# Fitting a helical minibinder to a BlaI-family regulator

A phenylalanine projected from a helix in the middle of the binding site, with other aromatic rings close by and charged side chains farther out. It belonged to the target, a transcriptional regulator of the BlaI/MecI/CopY family from Peptostreptococcus. All structures and outcomes described here were predicted by a structural model and, though plausible, have not been verified by measurement.

Target sequence: MRGLLTKLSDREEDVMSILWNTDKSLTATEIFHCNEEISKNTIQVVLRNLLKKEYIKVSDVVYSGTTLSRSYTYLITAEEYAADQLQALKNSTFSFSHTAFYEYMKKYGNQDILDGIKKNA

Starting binder sequence: EPTKRERLIMLAMAAYLFYEIFEEKGEEELKREFGRILARMVRMIRSGGRYTEEDVKEVQEELRRLAKKA

Folding the sequences together gives this model.
């Protein structure tokens, strides 16, 4: 899974962020009401793309007023996506040894963070 | 001297190490706490610089708080 996730556009990330901030599945209309800066037409396109990319699934078909609408929930967690993105950034931005990482963190005032890592490793 | 982007990437890597440690240990609450700060930092990195020095300091302090609590 990590390092293999399909890239998301900015709008796709925006919709995923909405889904990741809730415990339940949402319809396109509910997603629209979370961020009305994204048009409902755009949200429908984004949802179709996210289904294709396997980031989300249809969870149920529910009433939205008098019509039936699909509700969506995430398949990829926010944490899984973040871990994949960090791995991609590491590969493309720089790579270094654990020694170089620890020396860097220590040099720039992060010894307390390093101490926490060591205590729990 | 490292750029704010380089500092942010290093902080994100530290959060990722905590996330992996607590995932391995089955410490779900700690894993989620570090996962949330990791996700925030990755989104900042991907924003193409639409964050400030204060934003970097804020996530650094939150990571410090979590690291001391852990």
């Amino acid at each position: 899974m990590r390092g293999l996730l399909t890239k998301l556009s900015d709008r796709e990330e925006d919709v995923m962020s909405i889904l990741w901030n809730t415990d339940k599945s949402l319809t396109a209309t509910e997603i629209f009401h979370c961020n009305e800066e994204i048009s409902k037409n755009t949200i429908q396109v984004v949802l179709r793309n996210l289904l294709k990319k396997e980031y989300i699934k249809v969870s149920d078909v529910v009433y939205s007023g008098t019509t039936l609408s699909r509700s969506y929930t995430y398949l990829i967690t926010a944490e899984e996506y973040a871990a994949d993105q960090l791995q991609a950034l590491k590969n493309s931005t720089f790579s270094f040894s654990h020694t170089a990482f620890y020396e860097y963190m220590k040099k720039y005032g992060n010894q307390d963070i390093l101490d926490g890592i060591k205590k729990n490793a | 001297e490292p750029t704010k982007r380089e500092r942010l990437i290093m902080l994100a890597m530290a959060a990722y190490l905590f996330y992996e440690i607590f995932e391995e240990k089955g410490e779900e609450e700690l894993k989620r706490e570090f996962g949330r700060i990791l996700a925030r930092m990755v989104r900042m990195i991907r924003s193409g610089g639409r964050y400030t020095e204060e934003d970097v300091k804020e996530v650094q302090e939150e990571l410090r708080r979590l690291a001391k609590k852990a």

The 70-residue binder met the target with three helices. Helix 1 covered that phenylalanine, target Phe101, while helix 2 lay along target Ala82 to Leu89 and helix 3 faced target Asp112 and Ile113. Each mutant carried one or more replacements in the parent, meaning the best binder design at that point, and was compared with it.

## Mutant 1

Much weaker binding was computed for Pro2Val, Met13Ile and Arg36Ala together, so the parent stayed. Binder Pro2, in the opening loop, had rested on target Tyr104 and Tyr108. Met13 on helix 1 had reached target Leu86, Lys90, Phe96 and Phe101, whereas Arg36 on helix 2 only grazed target Glu79. The mutant could not be placed reliably, leaving its contacts unknown. Branched isoleucine may have fitted poorly where flexible methionine lay, but no replacement was tested alone.

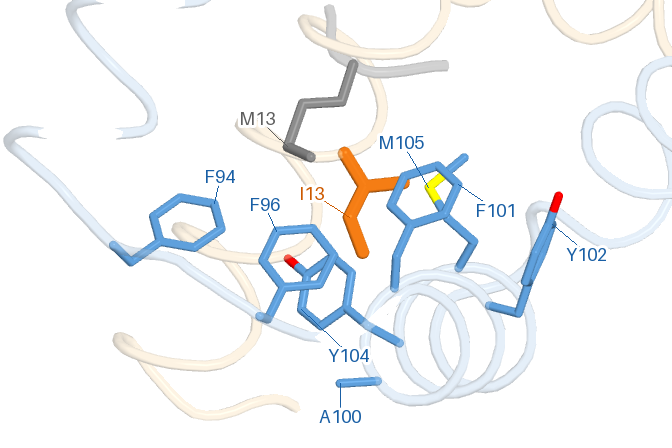
Met13Ile, with the mutant laid onto the parent's pose, showing the old side chain in gray, the new in orange, and target residues including Phe96 and Phe101 in blue. These views use one predicted model apiece and draw its polar contacts as dashes; a bond that most other predictions lack is treated as absent in the text.

## Mutant 2

Predicted binding strength for Arg64Ser seemed about level with the parent's, and the replacement was not kept. The arginine on helix 3 had lain against target Asp112 and Ile113, forming a salt bridge to the former and a hydrogen bond to the backbone of target Gly109. Serine offered only a hydrogen bond to Asp112, which perhaps made up for part of the loss.

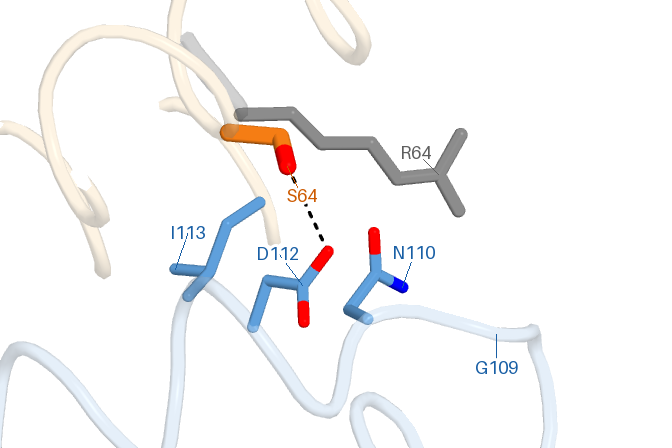
Arg64Ser beside target Gly109, Asn110, Asp112 and Ile113.

## Mutant 3

Swapped into the parent, Met10Phe boosted predicted binding and was carried forward. The methionine on helix 1 had touched target Phe96, Phe101 and Tyr104. Phenylalanine kept those partners and added target Ala100. Because this replacement came alone, the gain can be assigned to it, probably because a broad, rigid, nonpolar ring filled the aromatic patch better than a slender chain.

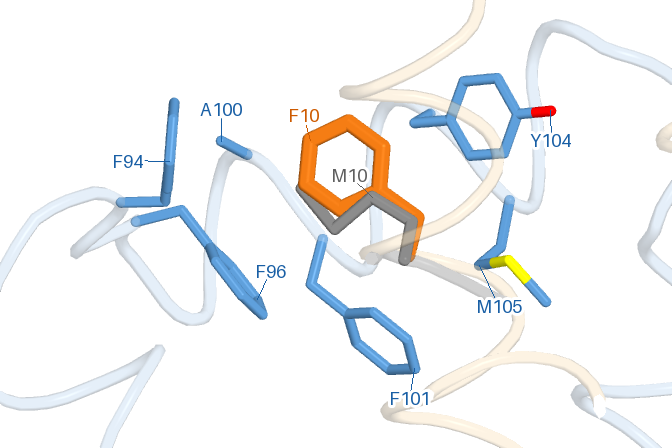
Met10Phe among target Phe96, Ala100, Phe101 and Tyr104.

## Mutant 4

Edited by Tyr16Leu, the binder was expected to hold the target about as strongly, and the parent remained. The tyrosine on helix 1 had contacted target Arg2, Ala83 and Leu86. Leucine let go of Arg2 but retained the nonpolar partners, suggesting that neither the ring nor its hydroxyl was essential here.

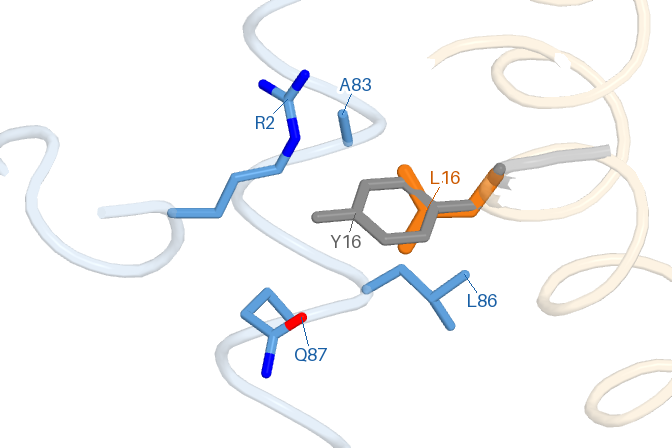
Tyr16Leu near target Arg2, Ala83, Leu86 and Gln87.

## Mutant 5

Introducing Ala14Gly, Leu17Met and Ala39Val brought a predicted improvement in binding, and this mutant became the parent. On helix 1, Gly14 only brushed target Phe101, against which alanine had packed, while Met17 preserved leucine's contacts with target Phe101 and Ile117. On helix 2, Ala39 had scarcely reached target Ala78 and Ala82, but valine settled against target Ala78 and Glu79. Its added bulk may have closed a gap, although the credit belongs to the set as a whole.

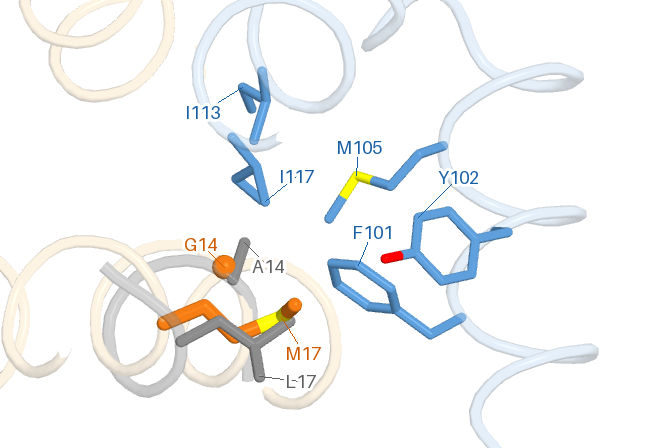
Leu17Met and Ala14Gly near target Phe101, Met105, Ile113 and Ile117.

## Mutant 6

The combination of Glu6Phe, Phe10His and Arg46Leu hurt modelled binding and was dropped. On helix 1, Phe6 kept glutamate's contact with target Phe94 and added target Tyr104. Binder His10 still met target Phe94, Phe101 and Tyr104 but lost Phe96 and Ala100. On helix 2, Leu46 lay against target Gln85 and Leu89, without arginine's salt bridge to target Glu13 or hydrogen bond to Gln85. Either the smaller, more polar ring or the missing polar bonds could explain the decline.

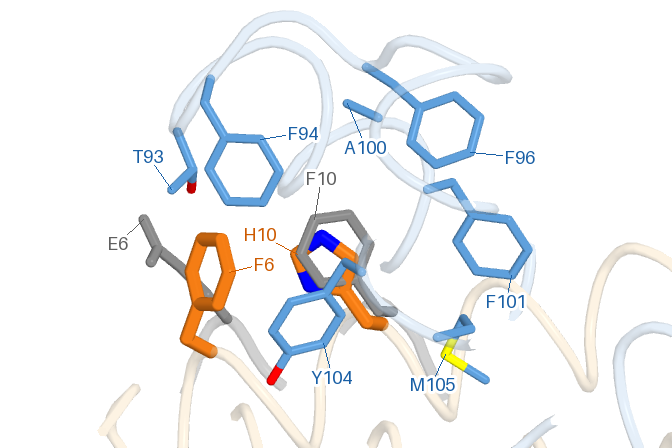
Phe10His and Glu6Phe beside target Phe94, Phe96, Phe101 and Tyr104.

## Mutant 7

For Tyr19Gly, Phe22Glu and Val39Arg, the computation gave far weaker binding, and none was retained. On helix 1, Tyr19 had leaned on target Glu79 and Phe22 on target Asn120, but neither successor made a lasting contact. Arg39 on helix 2 kept target Ala78 and lost Glu79, and binder Lys25 no longer hydrogen-bonded to the backbone of target Asn120. Removing the rings plausibly cost useful packing, since even polar target residues offer surface to lie against.

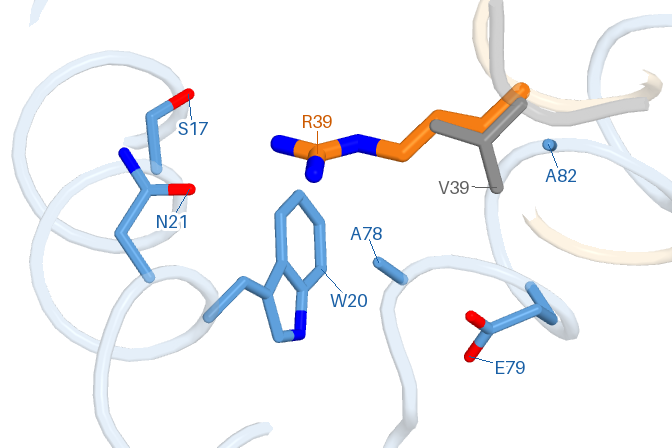
Val39Arg near target Trp20, Ala78, Glu79 and Ala82.

## Mutant 8

The Phe18Leu mutant appeared to match the parent in predicted binding strength, so phenylalanine stayed. Its ring on helix 1 had covered target Gly116 and Ile117, whereas leucine reached only Ile117. A smaller hydrophobic side chain seemed sufficient, even though binder Lys68 also lost its salt bridge to target Asp112.

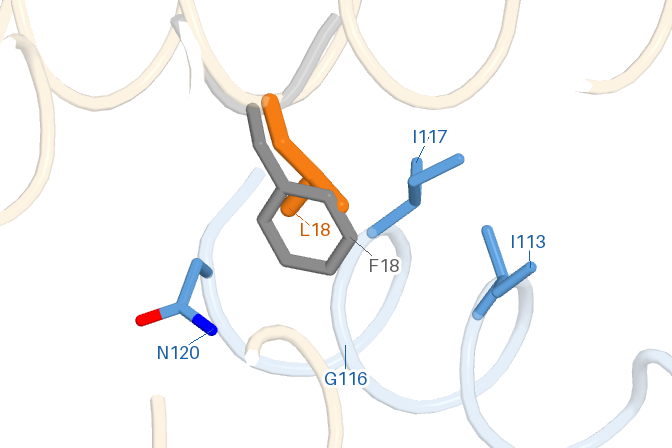
Phe18Leu beside target Ile113, Gly116, Ile117 and Asn120.

## Mutant 9

Placed in the parent, Leu63Asp severely impaired predicted binding and was discarded. The leucine on helix 3 had nestled against target Ile113, and no trustworthy arrangement of the complex emerged without it. A likely reason is that aspartate brought a charge into a hydrophobic contact, where it would have to shed water with no polar partner in return. Aspartate also tends to destabilize helices.

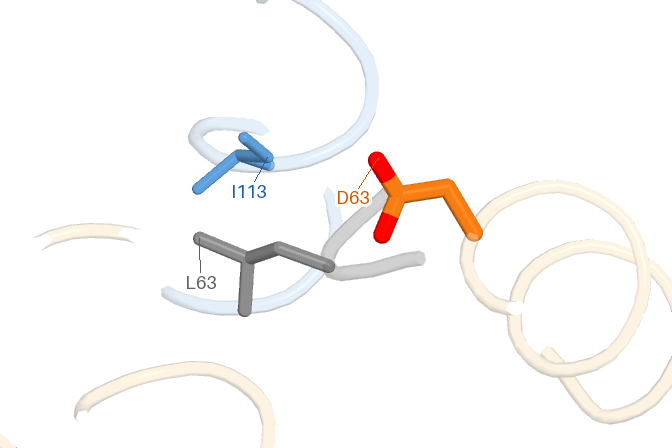
Leu63Asp beside target Ile113, with the mutant laid onto the parent's pose.

## Mutant 10

With Ile9Phe and Lys68Arg, the binder was predicted to bind more strongly, and both replacements entered the parent. Ile9 on helix 1 had touched only target Thr93, whereas phenylalanine spread across target Leu86, Lys90, Phe94 and Phe96. Arg68 on helix 3 reproduced lysine's packing and salt bridge with target Asp112. The ring's reach into a largely hydrophobic patch made it the likelier contributor, though this mutant did not separate the two.

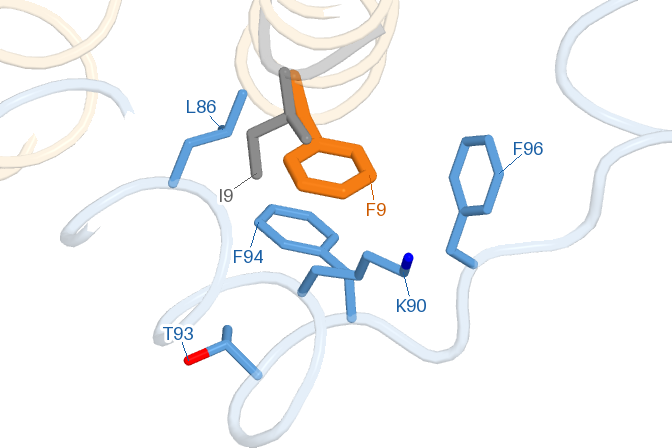
Ile9Phe among target Leu86, Lys90, Thr93, Phe94 and Phe96.

## Mutant 11

Introducing Met41Ala yielded an improvement in computed binding, and the replacement was kept. Neither side chain at this helix 2 position made a persistent contact with the target, so direct contacts did not explain the result. Elsewhere, binder Ile45 regained a contact with target Leu89, while binder Ile21 lost one with target Ile117. The binder's helices may have settled a little differently.

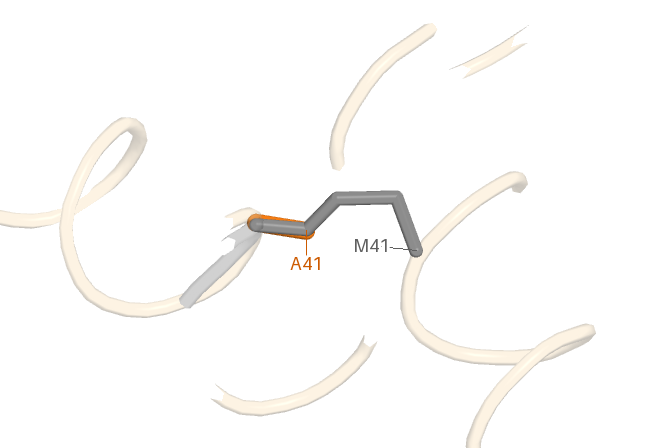
Met41Ala, with no target residue near enough to be drawn.

## Mutant 12

Together, Phe9Leu and Arg46Lys hurt predicted binding, and the parent stood. Binder Phe9 had spanned target Leu86, Leu89, Lys90, Phe94 and Phe96, but leucine merely skimmed target Leu86, Leu89 and Thr93. Nearby, binder Met13 lost target Leu86 and Lys90. Binder Lys46 preserved arginine's salt bridge to target Glu13 and hydrogen bond to target Gln85, so the missing ring was the more probable cause.

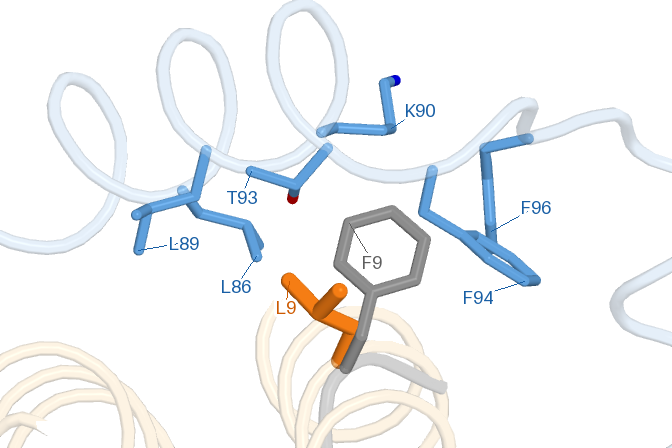
Phe9Leu near target Leu86, Leu89, Thr93, Phe94 and Phe96.

## Mutant 13

Essentially unaltered binding was computed for Glu23Ser, Ile45Leu and Arg68Lys, which were not adopted. Position 23 on helix 1 had no stable target partner before or after. Leu45 on helix 2 met target Leu89 as isoleucine had, and Lys68 on helix 3 still touched target Asp112, though without the salt bridge. These positions appeared to tolerate modest changes.

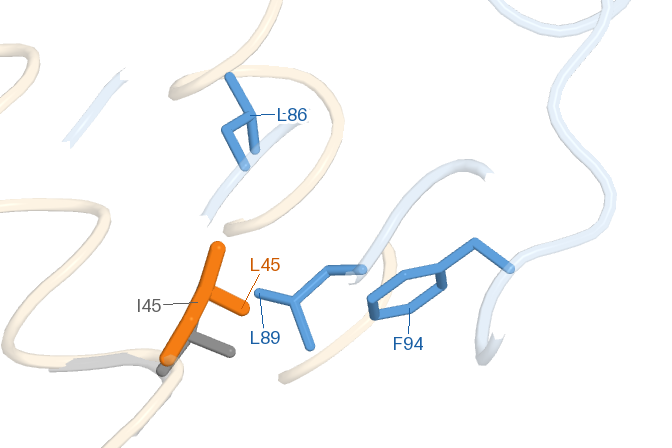
Ile45Leu beside target Leu86, Leu89 and Phe94.

## Mutant 14

Modelled binding strength for Tyr16Ile with Leu63Met seemed far lower than for the parent, which was retained. Binder Ile16 still met target Ala83 and Leu86, and binder Met63 still met target Ile113, so their own contacts did not account for the fall. Elsewhere, binder Met13, Leu38 and Val39 lost target Lys90, Ala83 and Ala82, respectively. Isoleucine branches closer to the backbone than the leucine tolerated earlier at position 16 and may have disturbed its neighbours, but methionine could also have been responsible.

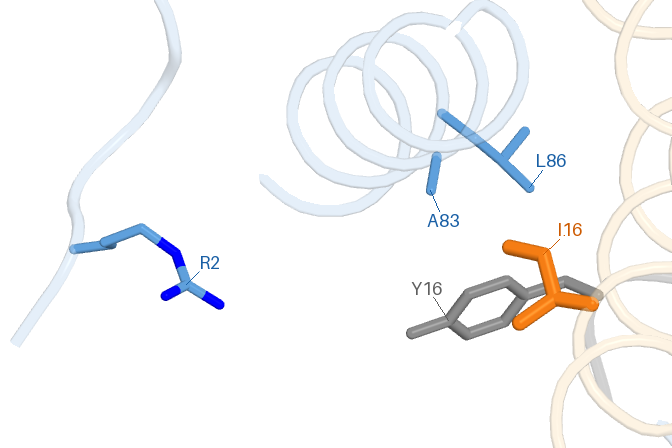
Tyr16Ile near target Arg2, Ala83 and Leu86.

## Mutant 15

Swapped into the parent, Leu11Ser and Leu38Phe greatly impaired predicted binding and were left behind. Leu11 on helix 1 had lightly touched target Met105, Asn110 and Ile113, while serine held no steady contact. Position 38 on helix 2 exchanged target Ala83 for Ala82 and Leu86. The whole binder shifted, and its Glu6, Phe10 and Ala12 lost target Phe94, Ala100 and Leu86, respectively. The larger ring may have acted as a wedge, or serine may have loosened the binder's own packing.

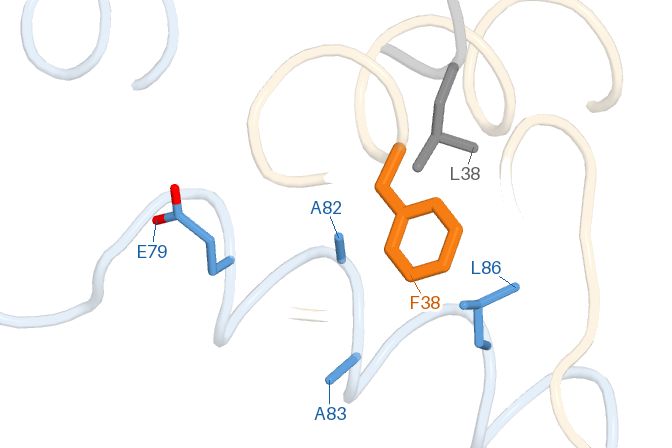
Leu38Phe beside target Glu79, Ala82, Ala83 and Leu86.

## Mutant 16

Once edited by Arg5Ala, Phe9Leu and Gly14Ala, the binder was expected to bind less strongly, so the parent stayed. All three lay on helix 1. Binder Ala5 lost arginine's contact with target Phe94, and binder Leu9 kept only Phe94 from the ring's broad footprint. Binder Ala14 pressed more closely on target Phe101 than glycine had, without rescuing the mutant. This second decline with Phe9Leu again pointed to the ring, although other replacements accompanied it both times.

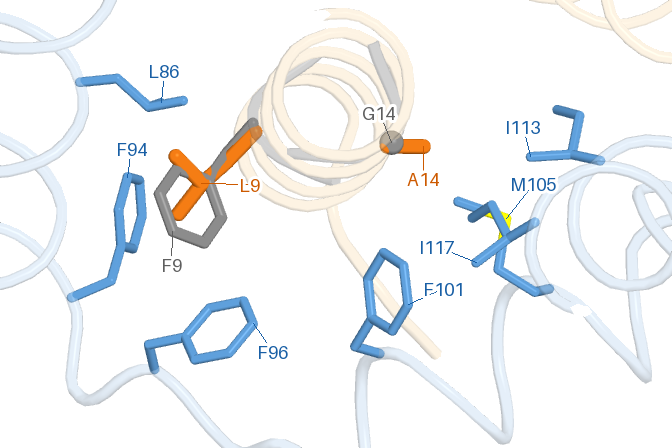
Phe9Leu and Gly14Ala near target Leu86, Phe94, Phe96 and Phe101.

## Mutant 17

Introducing Val39His produced a steep decline in predicted binding, and valine was kept. From helix 2 it had fitted against target Ala78, Glu79 and Ala82. Histidine retained the alanines but lost Glu79, and binder Glu6 lost target Phe94. Other contacts were gained, so these losses only partly explained so large an effect. Arginine here had also lost Glu79 in a much poorer mutant, suggesting that this surface suited a compact, nonpolar side chain.

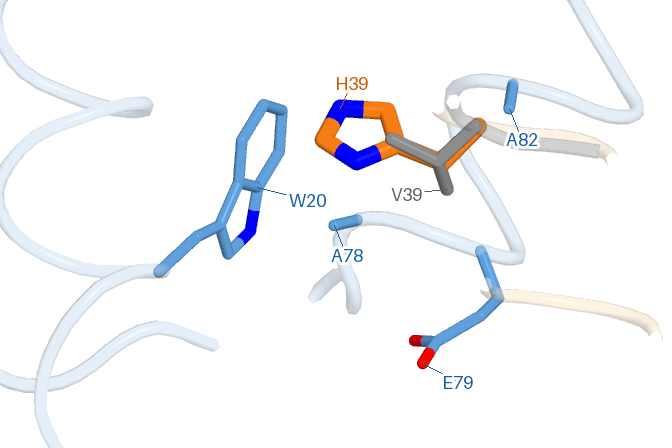
Val39His beside target Trp20, Ala78, Glu79 and Ala82.

## Mutant 18

The set of Phe10Gly, Gly14Ala and Arg46Lys badly hurt computed binding and was rejected. Binder Phe10 had lain against target Phe96, Ala100, Phe101 and Tyr104, whereas glycine scarcely reached target Phe101 and Met105. Binder Arg7 also lost target Tyr104, and binder Met13 lost target Lys90 and Phe96. Binder Ala14 made only glancing contacts, and binder Lys46 maintained the bonds to target Glu13 and Gln85. Emptying the aromatic patch was the likeliest cause, perhaps compounded by glycine's flexibility within a helix.

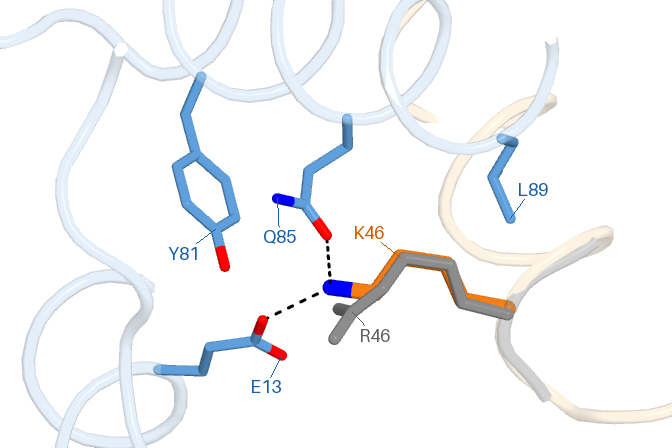
Arg46Lys near target Glu13, Tyr81, Gln85 and Leu89.

## The resulting design

The best design overall was mutant 11, predicted to bind far better than the starting binder, with a confidently modelled interface. It carried Ile9Phe, Met10Phe, Ala14Gly, Leu17Met, Ala39Val, Met41Ala and Lys68Arg.

Final binder sequence: EPTKRERLFFLAMGAYMFYEIFEEKGEEELKREFGRILVRAVRMIRSGGRYTEEDVKEVQEELRRLARKA

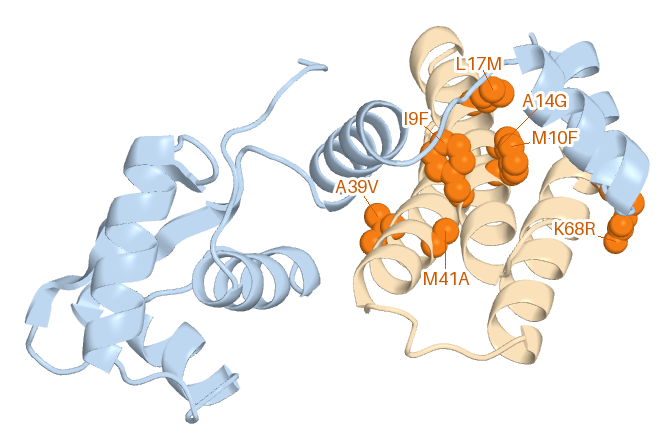
The whole final complex, with the target in pale blue, the binder in pale orange, and side chains that differ from the start as orange spheres.

## What this target wants from a binder

The predictions favored large nonpolar rings on helix 1. Binder Phe10, supported by a replacement made alone, covered target Phe96, Ala100, Phe101 and Tyr104. Binder Phe9, supported only by combined replacements, linked target Leu86 and Leu89 with Phe94 and Phe96. Binder Met13 and Met17 continued this hydrophobic face over target Phe101, and the rings of binder Tyr19 and Phe22 seemed worth preserving.

On helix 2, the favored design had a compact valine at 39 against target Ala78 and Ala82, leucine at 38, and a small alanine at 41, away from the target. A positive side chain at binder position 46 paired with target Glu13. On helix 3, the predictions favored leucine at 63 against target Ile113, while the salt bridge from either binder position 64 or 68 to target Asp112 appeared dispensable. Leucine was also tolerated at binder positions 16, 18 and 45.

The clearest things to avoid in the binder were aspartate at 63 and histidine at 39. With less certainty about individual causes, the predictions also disfavored shrinking the rings at 9 and 10, removing those at 19 and 22, placing isoleucine at 13 or 16, and combining serine at 11 with phenylalanine at 38.